# Designing an antibody against a bacterial DUF4143 domain-containing protein

Target, a bacterial DUF4143 domain-containing protein: MSYYRTPAGVEIDFIIETAKRRPGSDPRVVAVEVKRAERWDRAWEKALLSLSASAGVKVERMIGVYCGTRAYRFGDVQVWPVADFVKALYGGDVF

Starting antibody Fv, numbered sequentially along each chain: VH: QVQLQQPGAELVQPGTSVRLSCKASGYDLTLHSIHWVKQRPGQGLEWIGEIALLFDTVNYNEKFKTKATLTVDKSSSTAYMQLSSLTSEDSAVYYCTRQGLLYNYFDYWGQGTLVTVSA VL: DIQMTQSPASLSASVGETVTITCRASGNIKLLVAWYQQKQGKSPQLLVYNDDVLADGVPSRFSGSESGTQYSLKINSLQPEDFGSYYCQHGTNTSWTFGSGTKLELK

Predicted complex (target, then binder):
């Protein structure tokens, strides 16, 4: 996992590359915002949406991860409980 | 290994209903959405809908909203699609397929069930 | 809803040729496109996802690409087992669309 800063200075908690970087191609990433809160705040999606609109990167998925119990789909952003997201990572099906 | 098992064929009469099954194995059914796809003989693929246990949602193509009903029995790891008020237009192969976990593609497909609505 | 216009509808080619199949998305929004191969009498199988990532076990003679709203599947050095139908696909959280398909016939 790596930290990624867009040209506009937007910070995302985790950037997950989905394939090896190819010469001359934009990086391909899954962008993840992680919050310790038990309730999701839609304002936290702004960094993900800003990255997705940026030149120089192709964002394949935007994910919010939080400490609540319910998953959501808000437009192109998926919000996952951390417990479910961890299960997905250890299952080997995410990437 | 991931498998989606579907019965090979169903022969049904017009005006009746049929419930098609798709038994999932080899993965956590609660994490991946199950989608259903129609293909009439010699024609292309048509998305019917999805059931997503993680999000507690069912989404339908508007064309199929009154035709298809999607459910899941978690205890048997089986997804179901009921087709109602059958007509000859419903004669097709119906596939169940699994969505990639964080992506918008289908990574495993059932073998398909051929539904024939006899006139 | 995003429309996926796939072309050509059918294509004949010889073993060893290179062919390209295209899908054009309606609108000017970047998409993530997948490609499927369906051999006669079989289920579709994933070939390419996220525009240009090969699925496991797919030969390197297949490649995907995108330019603007156009998405392409290229098959270099066509083999006899490549005969069949090909479909592009795009999905969102609420809408899933397949292209109309391309039937690839070997001469």
């Amino acid at each position: 996992m790596s930290y990624y800063r867009t040209p506009a200075g937007v910070e995302i908690d985790f950037i997950i590359e989905t394939a090896k970087r190819r010469p001359g191609s934009d990086p391909r990433v899954v962008a993840v915002e992680v919050k310790r809160a038990e309730r999701w705040d839609r304002a936290w999606e702004k960094a993900l949406l800003s990255l997705s609109a940026s030149a120089g990167v192709k964002v394949e998925r935007m994910i919010g991860v939080y400490c609540g119990t319910r998953a959501y789909r808000f437009g192109d952003v998926q919000v996952w409980p951390v417990a479910d997201f961890v299960k997905a990572l250890y299952g080997g099906d995410v990437f | 290994q991931v498998q989606l098992q579907q019965p090979g064929a169903e022969l049904v009469q017009p005006g009746t209903s049929v419930r098609l099954s798709c038994k999932a194995s080899g993965y956590d059914l609660t994490l991946h959405s199950i989608h259903w796809v129609k293909q009439r003989p010699g024609q292309g693929l048509e998305w019917i809908g999805e059931i997503a246990l993680l999000f507690d949602t069912v989404n339908y193509n508007e064309k199929f909203k009154t035709k298809a009903t999607l459910t899941v029995d978690k205890s048997s790891s089986t997804a179901y699609m009921q087709l109602s008020s059958l007509t000859s237009e419903d004669s097709a192969v119906y596939y169940c397929t699994r969505q990639g976990l964080l992506y918008n593609y289908f990574d495993y497909w059932g073998q398909g069930t051929l539904v024939t609505v006899s006139a | 809803d995003i429309q996926m216009t796939q072309s050509p509808a059918s294509l004949s080619a010889s073993v060893g040729e290179t062919v390209t199949i295209t899908c054009r998305a309606s609108g000017n929004i970047k998409l993530l496109v997948a490609w499927y191969q369906q051999k006669q009498g079989k289920s579709p199988q994933l070939l390419v996802y996220n525009d240009d990532v090969l699925a496991d076990g797919v030969p390197s003679r297949f490649s995907g690409s995108e330019s603007g709203t156009q998405y392409s599947l290229k098959i270099n050095s066509l083999q006899p087992e490549d005969f069949g139908s090909y479909y592009c696909q795009h999905g969102t959280n609420t809408s899933w669309t397949f292209g109309s398909g391309t039937k690839l016939e070997l001469k």

All structures and binding outcomes here are computed, and none has been measured.

## 1. VL Asp52Trp

Q: Which is predicted to bind more tightly, the VL Asp52Trp variant or the starting design?

A: The variant, which becomes the running best. In CDR-L2, Asp52 forms a salt bridge with target Arg28. Trp instead lies against target Ala19, Arg22, Ser25 and Arg28, and hydrogen-bonds to the backbone of target Lys20. Indole rings pair well with arginine side chains, and this broader contact probably outweighs the lost salt bridge.

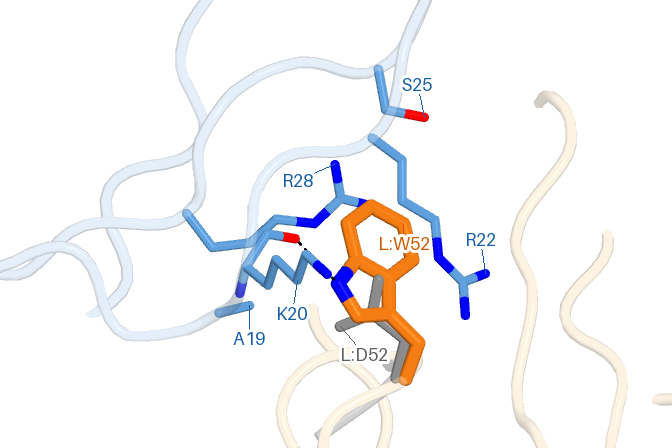
VL Asp52Trp near target Lys20, Arg22, Ser25 and Arg28, with the old side chain gray, the new one orange and target residues blue. Throughout, dashed lines are the polar contacts of just the one model drawn; some don't hold up in repeat predictions, and the text doesn't count them.

## 2. VH Leu29Phe + VL Trp52Asp

Q: VH Leu29Phe + VL Trp52Asp: keep or toss, for binding?

A: Toss; predicted binding worsens. VH position 29, in CDR-H1, makes no stable target contact with either side chain. VL Asp52 regains its salt bridge to target Arg28 but gives up the ring's wider contacts. Given the first variant, that reversal is the likely cause, though Phe29 is not tested alone.

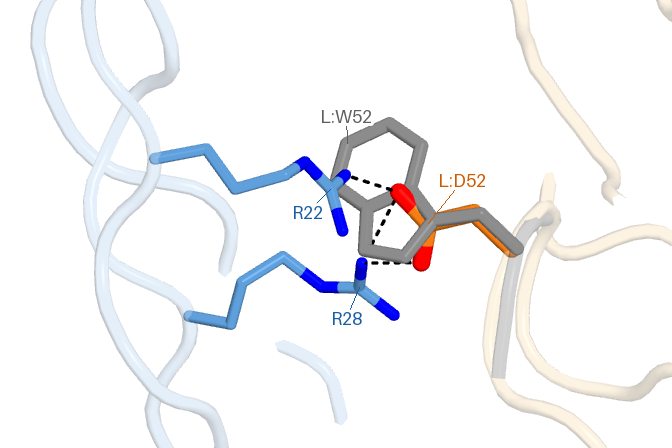
VL Trp52Asp with target Arg22 and Arg28.

## 3. VH Phe55Val

Q: Is the VH Phe55Val variant predicted to bind more strongly?

A: No, it appears to bind much more weakly. Phe55, in CDR-H2, rests against target Ala71, Tyr72, Arg73, Gln78 and Trp80. Val no longer reaches Gln78 or Trp80, and VH Tyr103 loses contacts elsewhere. A short, branched side chain seems a poor substitute for a flat ring here.

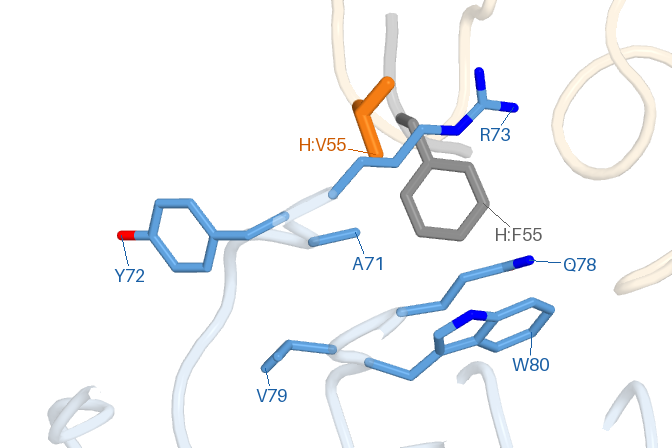
VH Phe55Val with target Ala71, Tyr72, Arg73, Gln78 and Trp80.

## 4. VH Phe55His + VL Asn50Lys

Q: Is VH Phe55His + VL Asn50Lys positive, negative or null for predicted affinity?

A: Null, most likely, so the running best stands. VH His55 also loses target Gln78 and Trp80, but keeps a ring against Ala71, Tyr72 and Arg73 and hydrogen-bonds to Arg73. In CDR-L2, Lys50 trades hydrogen bonds with target Thr18 and Glu60 for a Glu60 salt bridge and a backbone hydrogen bond with Arg28. Both edits may be tolerated, or one may offset the other.

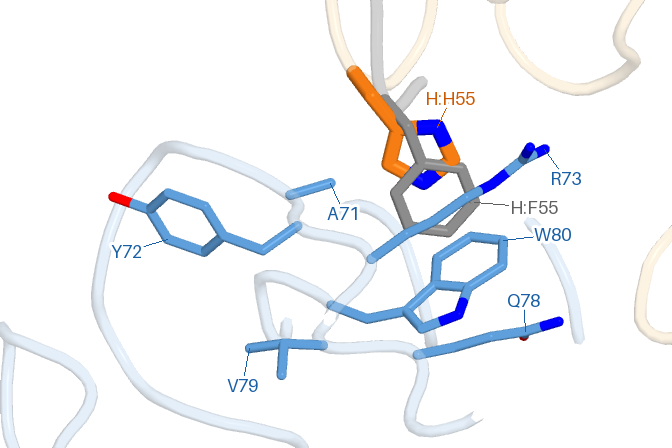
VH Phe55His with target Ala71, Tyr72, Arg73, Gln78 and Trp80.

## 5. VH Leu102Arg

Q: How is predicted binding affected by VH Leu102Arg?

A: Negatively, so Leu stays. This CDR-H3 residue nestles against target Ile63 and Trp80. Arg leaves them for target Val94 and Phe95, hydrogen-bonding to their backbone, and adds a backbone hydrogen bond with target Arg61. The new bonds apparently do not repay bringing a charge to a hydrophobic patch.

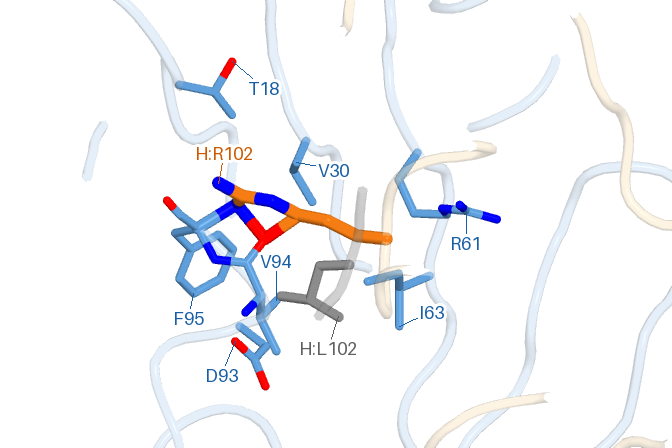
VH Leu102Arg with target Arg61, Ile63, Val94 and Phe95.

## 6. VH Leu101Gln

Q: Is the VH Leu101Gln variant expected to bind more tightly than the running best?

A: No, far less tightly. Leu101, in CDR-H3, sits against target Trp80 and Ala88. Gln keeps both and also touches target Asp93, so its contacts alone do not explain the drop. Placing a polar amide against a nonpolar surface may be the cost.

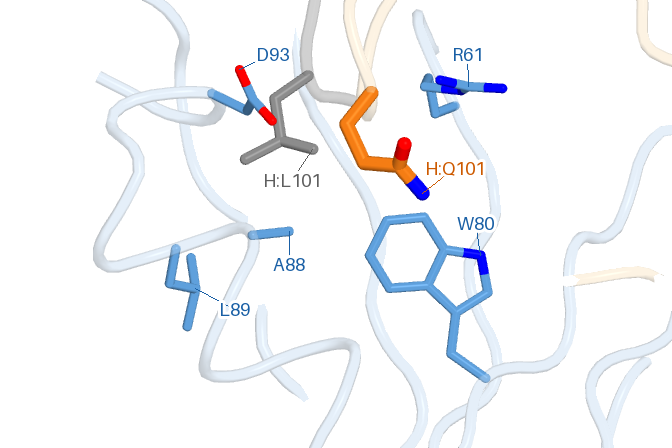
VH Leu101Gln with target Trp80, Ala88 and Asp93.

## 7. VH Leu102Asp

Q: Between the VH Leu102Asp variant and the running best, which has the tighter predicted binding?

A: The running best, by a wide margin. Leu102 contacts target Ile63 and Trp80, but with Asp the complex cannot be modelled reliably, so its new contacts are unknown. Burying a carboxylate is costly, and as with Arg, charge seems to suit this site poorly.

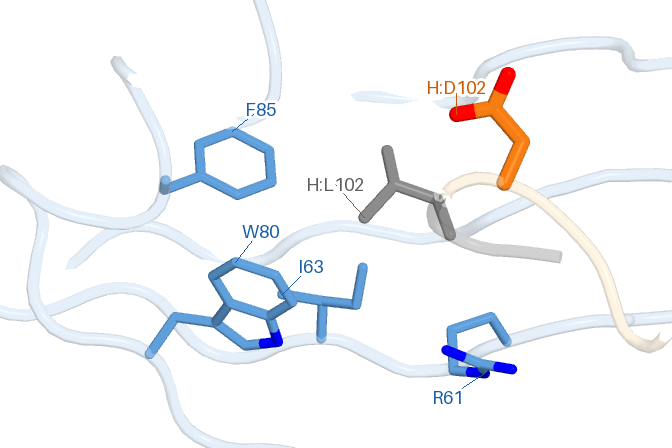
VH Leu102Asp, laid onto the earlier design's pose, with target Arg61, Ile63, Trp80 and Phe85.

## 8. VL Lys30Leu

Q: Keep or toss VL Lys30Leu?

A: Toss; binding is predicted to worsen. Lys30, in CDR-L1, hydrogen-bonds to the backbone of target Ser52, Ser54 and Val57. Leu only grazes target Ser52 and Lys58. It has no amino group to offer those backbone carbonyls, which probably explains the loss.

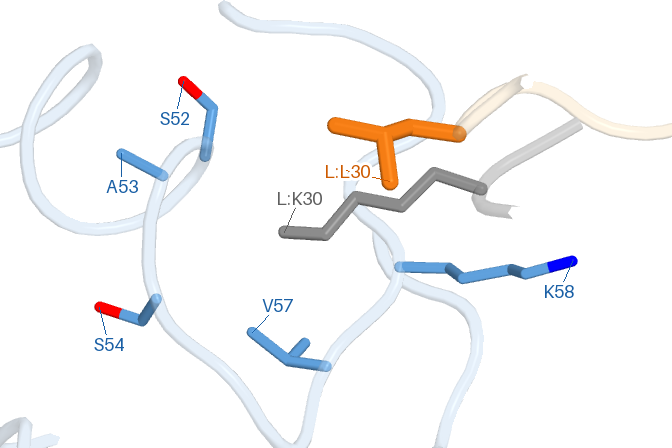
VL Lys30Leu with target Ser52, Ser54, Val57 and Lys58.

## 9. VH Phe55Thr

Q: Does the VH Phe55Thr variant look like a stronger binder in the predictions?

A: No, it looks much weaker and is dropped. Where Phe spans the target surface from Ala71 to Trp80, Thr yields no dependable model of the complex. It is shaped like Val and more polar, so the missing ring is again a plausible cause.

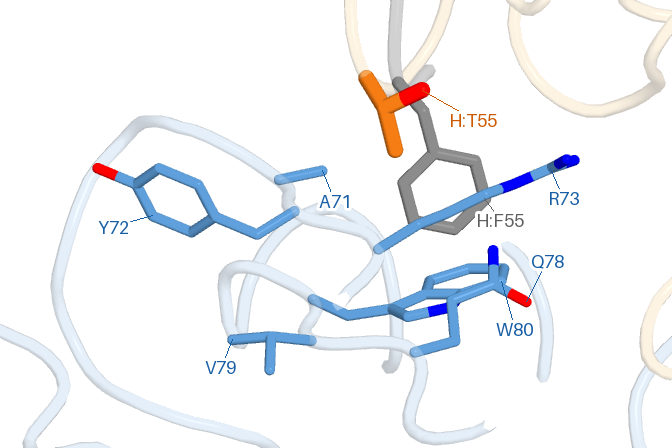
VH Phe55Thr with target Ala71, Tyr72, Arg73, Gln78 and Trp80.

## 10. VH Ser33Ala

Q: How does VH Ser33Ala rate for predicted affinity: positive, negative or null?

A: Most likely null, and Ser stays. In CDR-H1 of the running best, Ser33 only brushes target Arg73, and Ala does the same. The hydroxyl seems to contribute little.

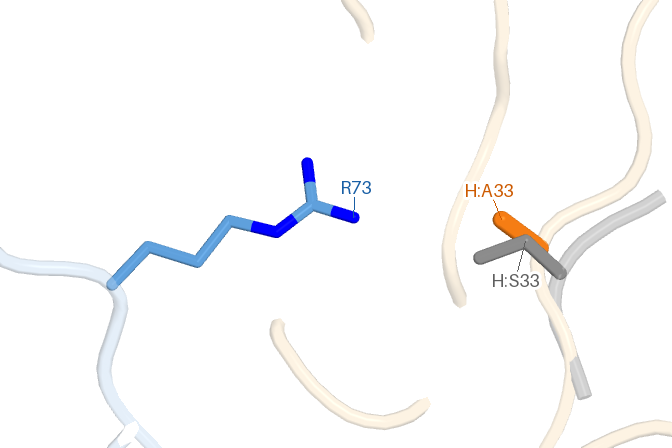
VH Ser33Ala with target Arg73.

## 11. VL Lys30Tyr

Q: What does VL Lys30Tyr do to predicted binding?

A: It weakens it, so Lys remains. Tyr skims target Ser54, Ala55, Val57 and Lys58 without reproducing the lysine's hydrogen bonds to the target backbone. A hydroxyl on a rigid ring appears unable to replace a flexible, charged donor.

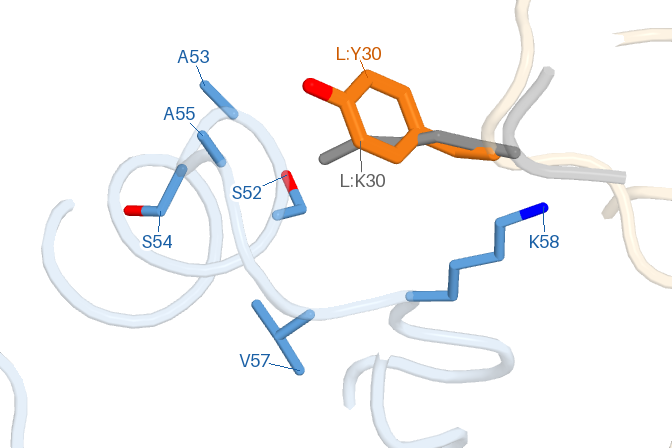
VL Lys30Tyr with target Ser52, Ser54, Ala55, Val57 and Lys58.

## 12. VH Phe55Leu

Q: Does the VH Phe55Leu variant bind more tightly than the running best, as modelled?

A: No, much less tightly. Leu keeps target Ala71, Tyr72 and Arg73 but loses Gln78 and Trp80, while neighboring VH Leu54 loses target Asp84. Hydrophobicity alone seems insufficient. The His-containing variant loses the same contacts at position 55 yet holds level, which hints that the ring matters, although its accompanying edit clouds the comparison.

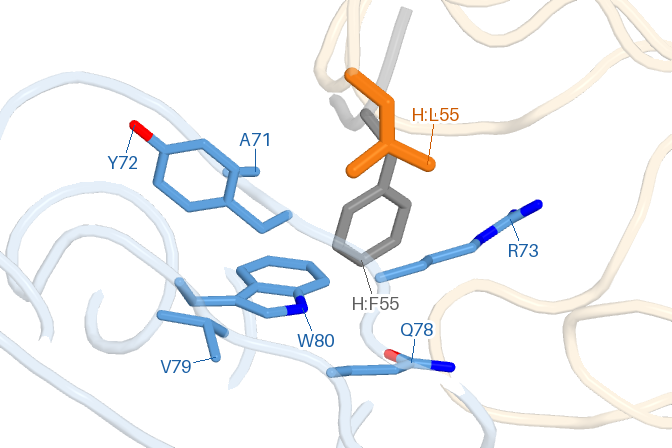
VH Phe55Leu with target Ala71, Tyr72, Arg73, Gln78 and Trp80.

## 13. VL Lys30Asp

Q: Compare the VL Lys30Asp variant with the running best: which is predicted to bind more tightly?

A: The running best. Asp touches target Lys58 but forms no salt bridge, and it cannot donate hydrogen bonds to the carbonyls of target Ser52, Ser54 and Val57. VL Leu31 also loses its backbone hydrogen bond with target Lys58. As with Leu and Tyr, the missing amino group is the likely problem.

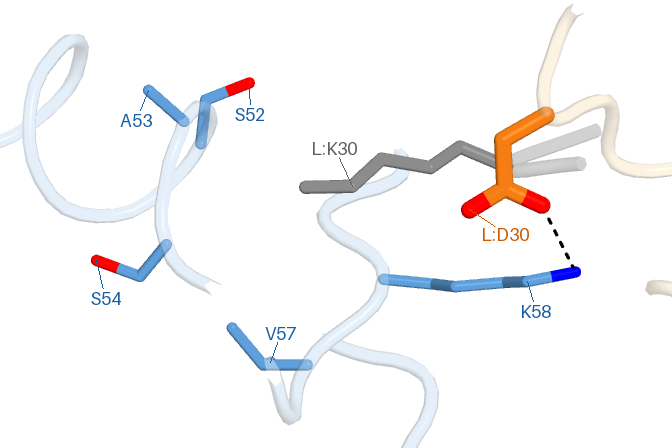
VL Lys30Asp with target Ser52, Ser54, Val57 and Lys58.

## 14. VH Tyr103Arg

Q: VH Tyr103Arg: keep or toss?

A: Keep; predicted binding improves, making this the running best. Tyr103, in CDR-H3, lies against target Thr18 and Glu60, with a backbone hydrogen bond to Arg61. Arg preserves that bond and the Thr18 contact, forms a salt bridge with Glu60 and reaches target Phe95, as VH Leu102 now does too. Unlike Arg at VH position 102, it finds an acidic partner, which probably helps.

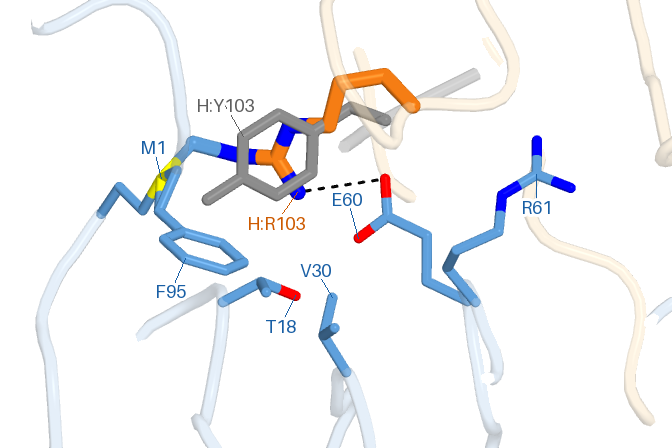
VH Tyr103Arg with target Thr18, Glu60, Arg61 and Phe95.

## 15. VH Leu54Phe

Q: Is stronger binding predicted for the VH Leu54Phe variant?

A: No, it appears comparable, and Leu is retained. Both side chains at this CDR-H2 position meet target Ala71, Trp80 and Asp84. Elsewhere, VH Ser33 gains a hydrogen bond to target Arg73, while VH Leu31 loses target Trp80, Lys87 and Ala88. The larger ring seems to bring no net benefit.

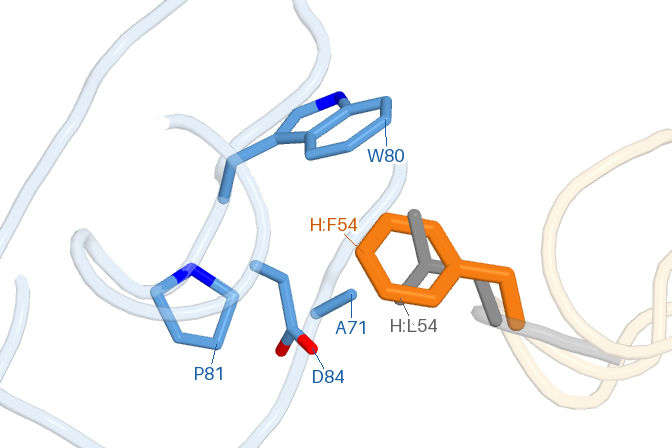
VH Leu54Phe with target Ala71, Trp80 and Asp84.

## 16. VH Asp28Leu + VH Asn104Phe

Q: For predicted affinity, is VH Asp28Leu + VH Asn104Phe positive, negative or null?

A: Negative, most likely, so neither edit is kept. In CDR-H1, Asp28 lightly touches target Lys87, whereas Leu has no lasting contact. In CDR-H3, Asn104 hydrogen-bonds to target Arg61 and the Glu60 backbone, whereas Phe merely grazes these and target Gln78. VH Arg103 also ends up near the like-charged target Arg61. Lost polar contacts may be responsible, but the edits cannot be separated.

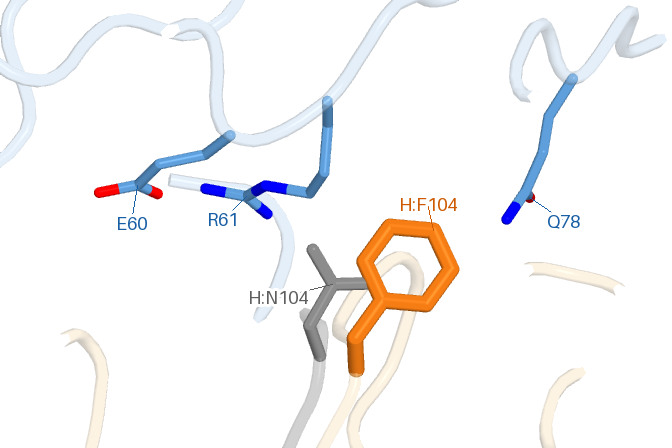
VH Asn104Phe with target Glu60, Arg61 and Gln78.

## 17. VH Gly100Phe + VH Asn104Ser

Q: How does VH Gly100Phe + VH Asn104Ser affect predicted binding?

A: Positively, and both CDR-H3 edits join the running best. Gly100 has no stable target contact, while Phe reaches target Ala88 and Val94. Ser104 gives up the Asn bond to target Arg61 but hydrogen-bonds to Glu60 through both backbone and side chain. Between them, VH Leu101 loses target Ala88 and gains backbone hydrogen bonds with Arg61 and Gln78, and VH Leu102 gains target Phe85. The loop may fit better overall, though neither edit can be credited alone.

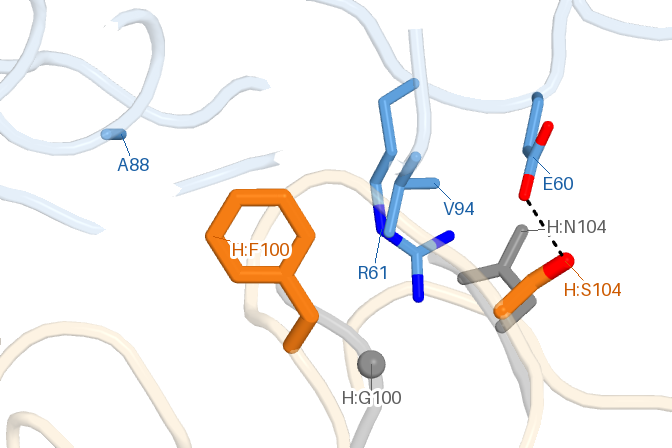
VH Gly100Phe + VH Asn104Ser with target Glu60, Arg61, Ala88 and Val94.

## 18. VH Leu102Ala + VH Arg103His

Q: Is the VH Leu102Ala + VH Arg103His variant predicted to bind more tightly than the running best?

A: No, about as tightly, so the running best stands. Ala102 keeps target Phe95 but loses Ile63, Trp80 and Phe85. His103 loses target Thr18 and the Glu60 salt bridge, while retaining hydrogen bonds with Arg61 and Val94. These losses do not explain an even result. VH Phe100 now reaches target Trp80 and Phe95 and may compensate.

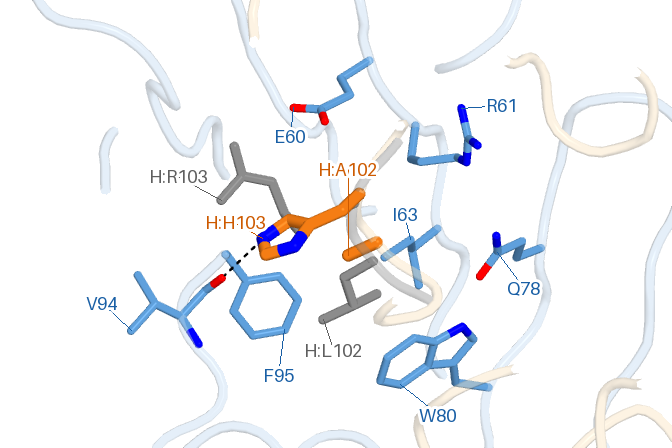
VH Leu102Ala + VH Arg103His with target Glu60, Arg61, Ile63, Trp80, Val94 and Phe95.

## The best design

The best design is variant 17, carrying VL Asp52Trp + VH Gly100Phe + VH Tyr103Arg + VH Asn104Ser. It is predicted to bind far better than the starting design, with a confidently modelled interface.

Its sequence: VH: QVQLQQPGAELVQPGTSVRLSCKASGYDLTLHSIHWVKQRPGQGLEWIGEIALLFDTVNYNEKFKTKATLTVDKSSSTAYMQLSSLTSEDSAVYYCTRQFLLRSYFDYWGQGTLVTVSA VL: DIQMTQSPASLSASVGETVTITCRASGNIKLLVAWYQQKQGKSPQLLVYNDWVLADGVPSRFSGSESGTQYSLKINSLQPEDFGSYYCQHGTNTSWTFGSGTKLELK

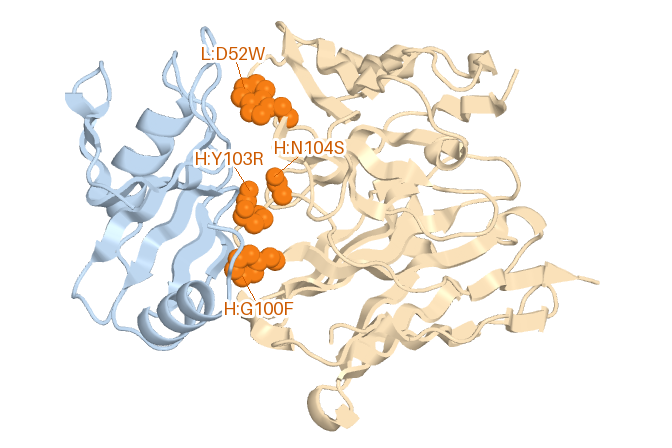
The whole final complex, with the target pale blue, the binder pale orange and side chains that differ from the start as orange spheres.

## What this target wants from a binder

The predictions favor hydrophobic cover around target Trp80. That means Phe at VH 55, Leu at VH 101 and an uncharged residue at VH 102, where Leu works and Ala is tolerated in a paired edit with Phe100 present. VH 54 accepts Leu or Phe, and VH 33 accepts Ser or Ala.

Near target Glu60 and Arg61, they favor polar side chains: Arg over Tyr at VH 103, and Ser at VH 104 in combination with Phe at VH 100. On the light chain, they favor Trp at VL 52, against target Arg22 and Arg28, and Lys at VL 30, facing the backbone of target Ser52, Ser54 and Val57.

They argue against Val, Thr or Leu at VH 55, Gln at VH 101, either charge at VH 102, Leu, Tyr or Asp at VL 30, and the pairing of VH Leu28 with VH Phe104.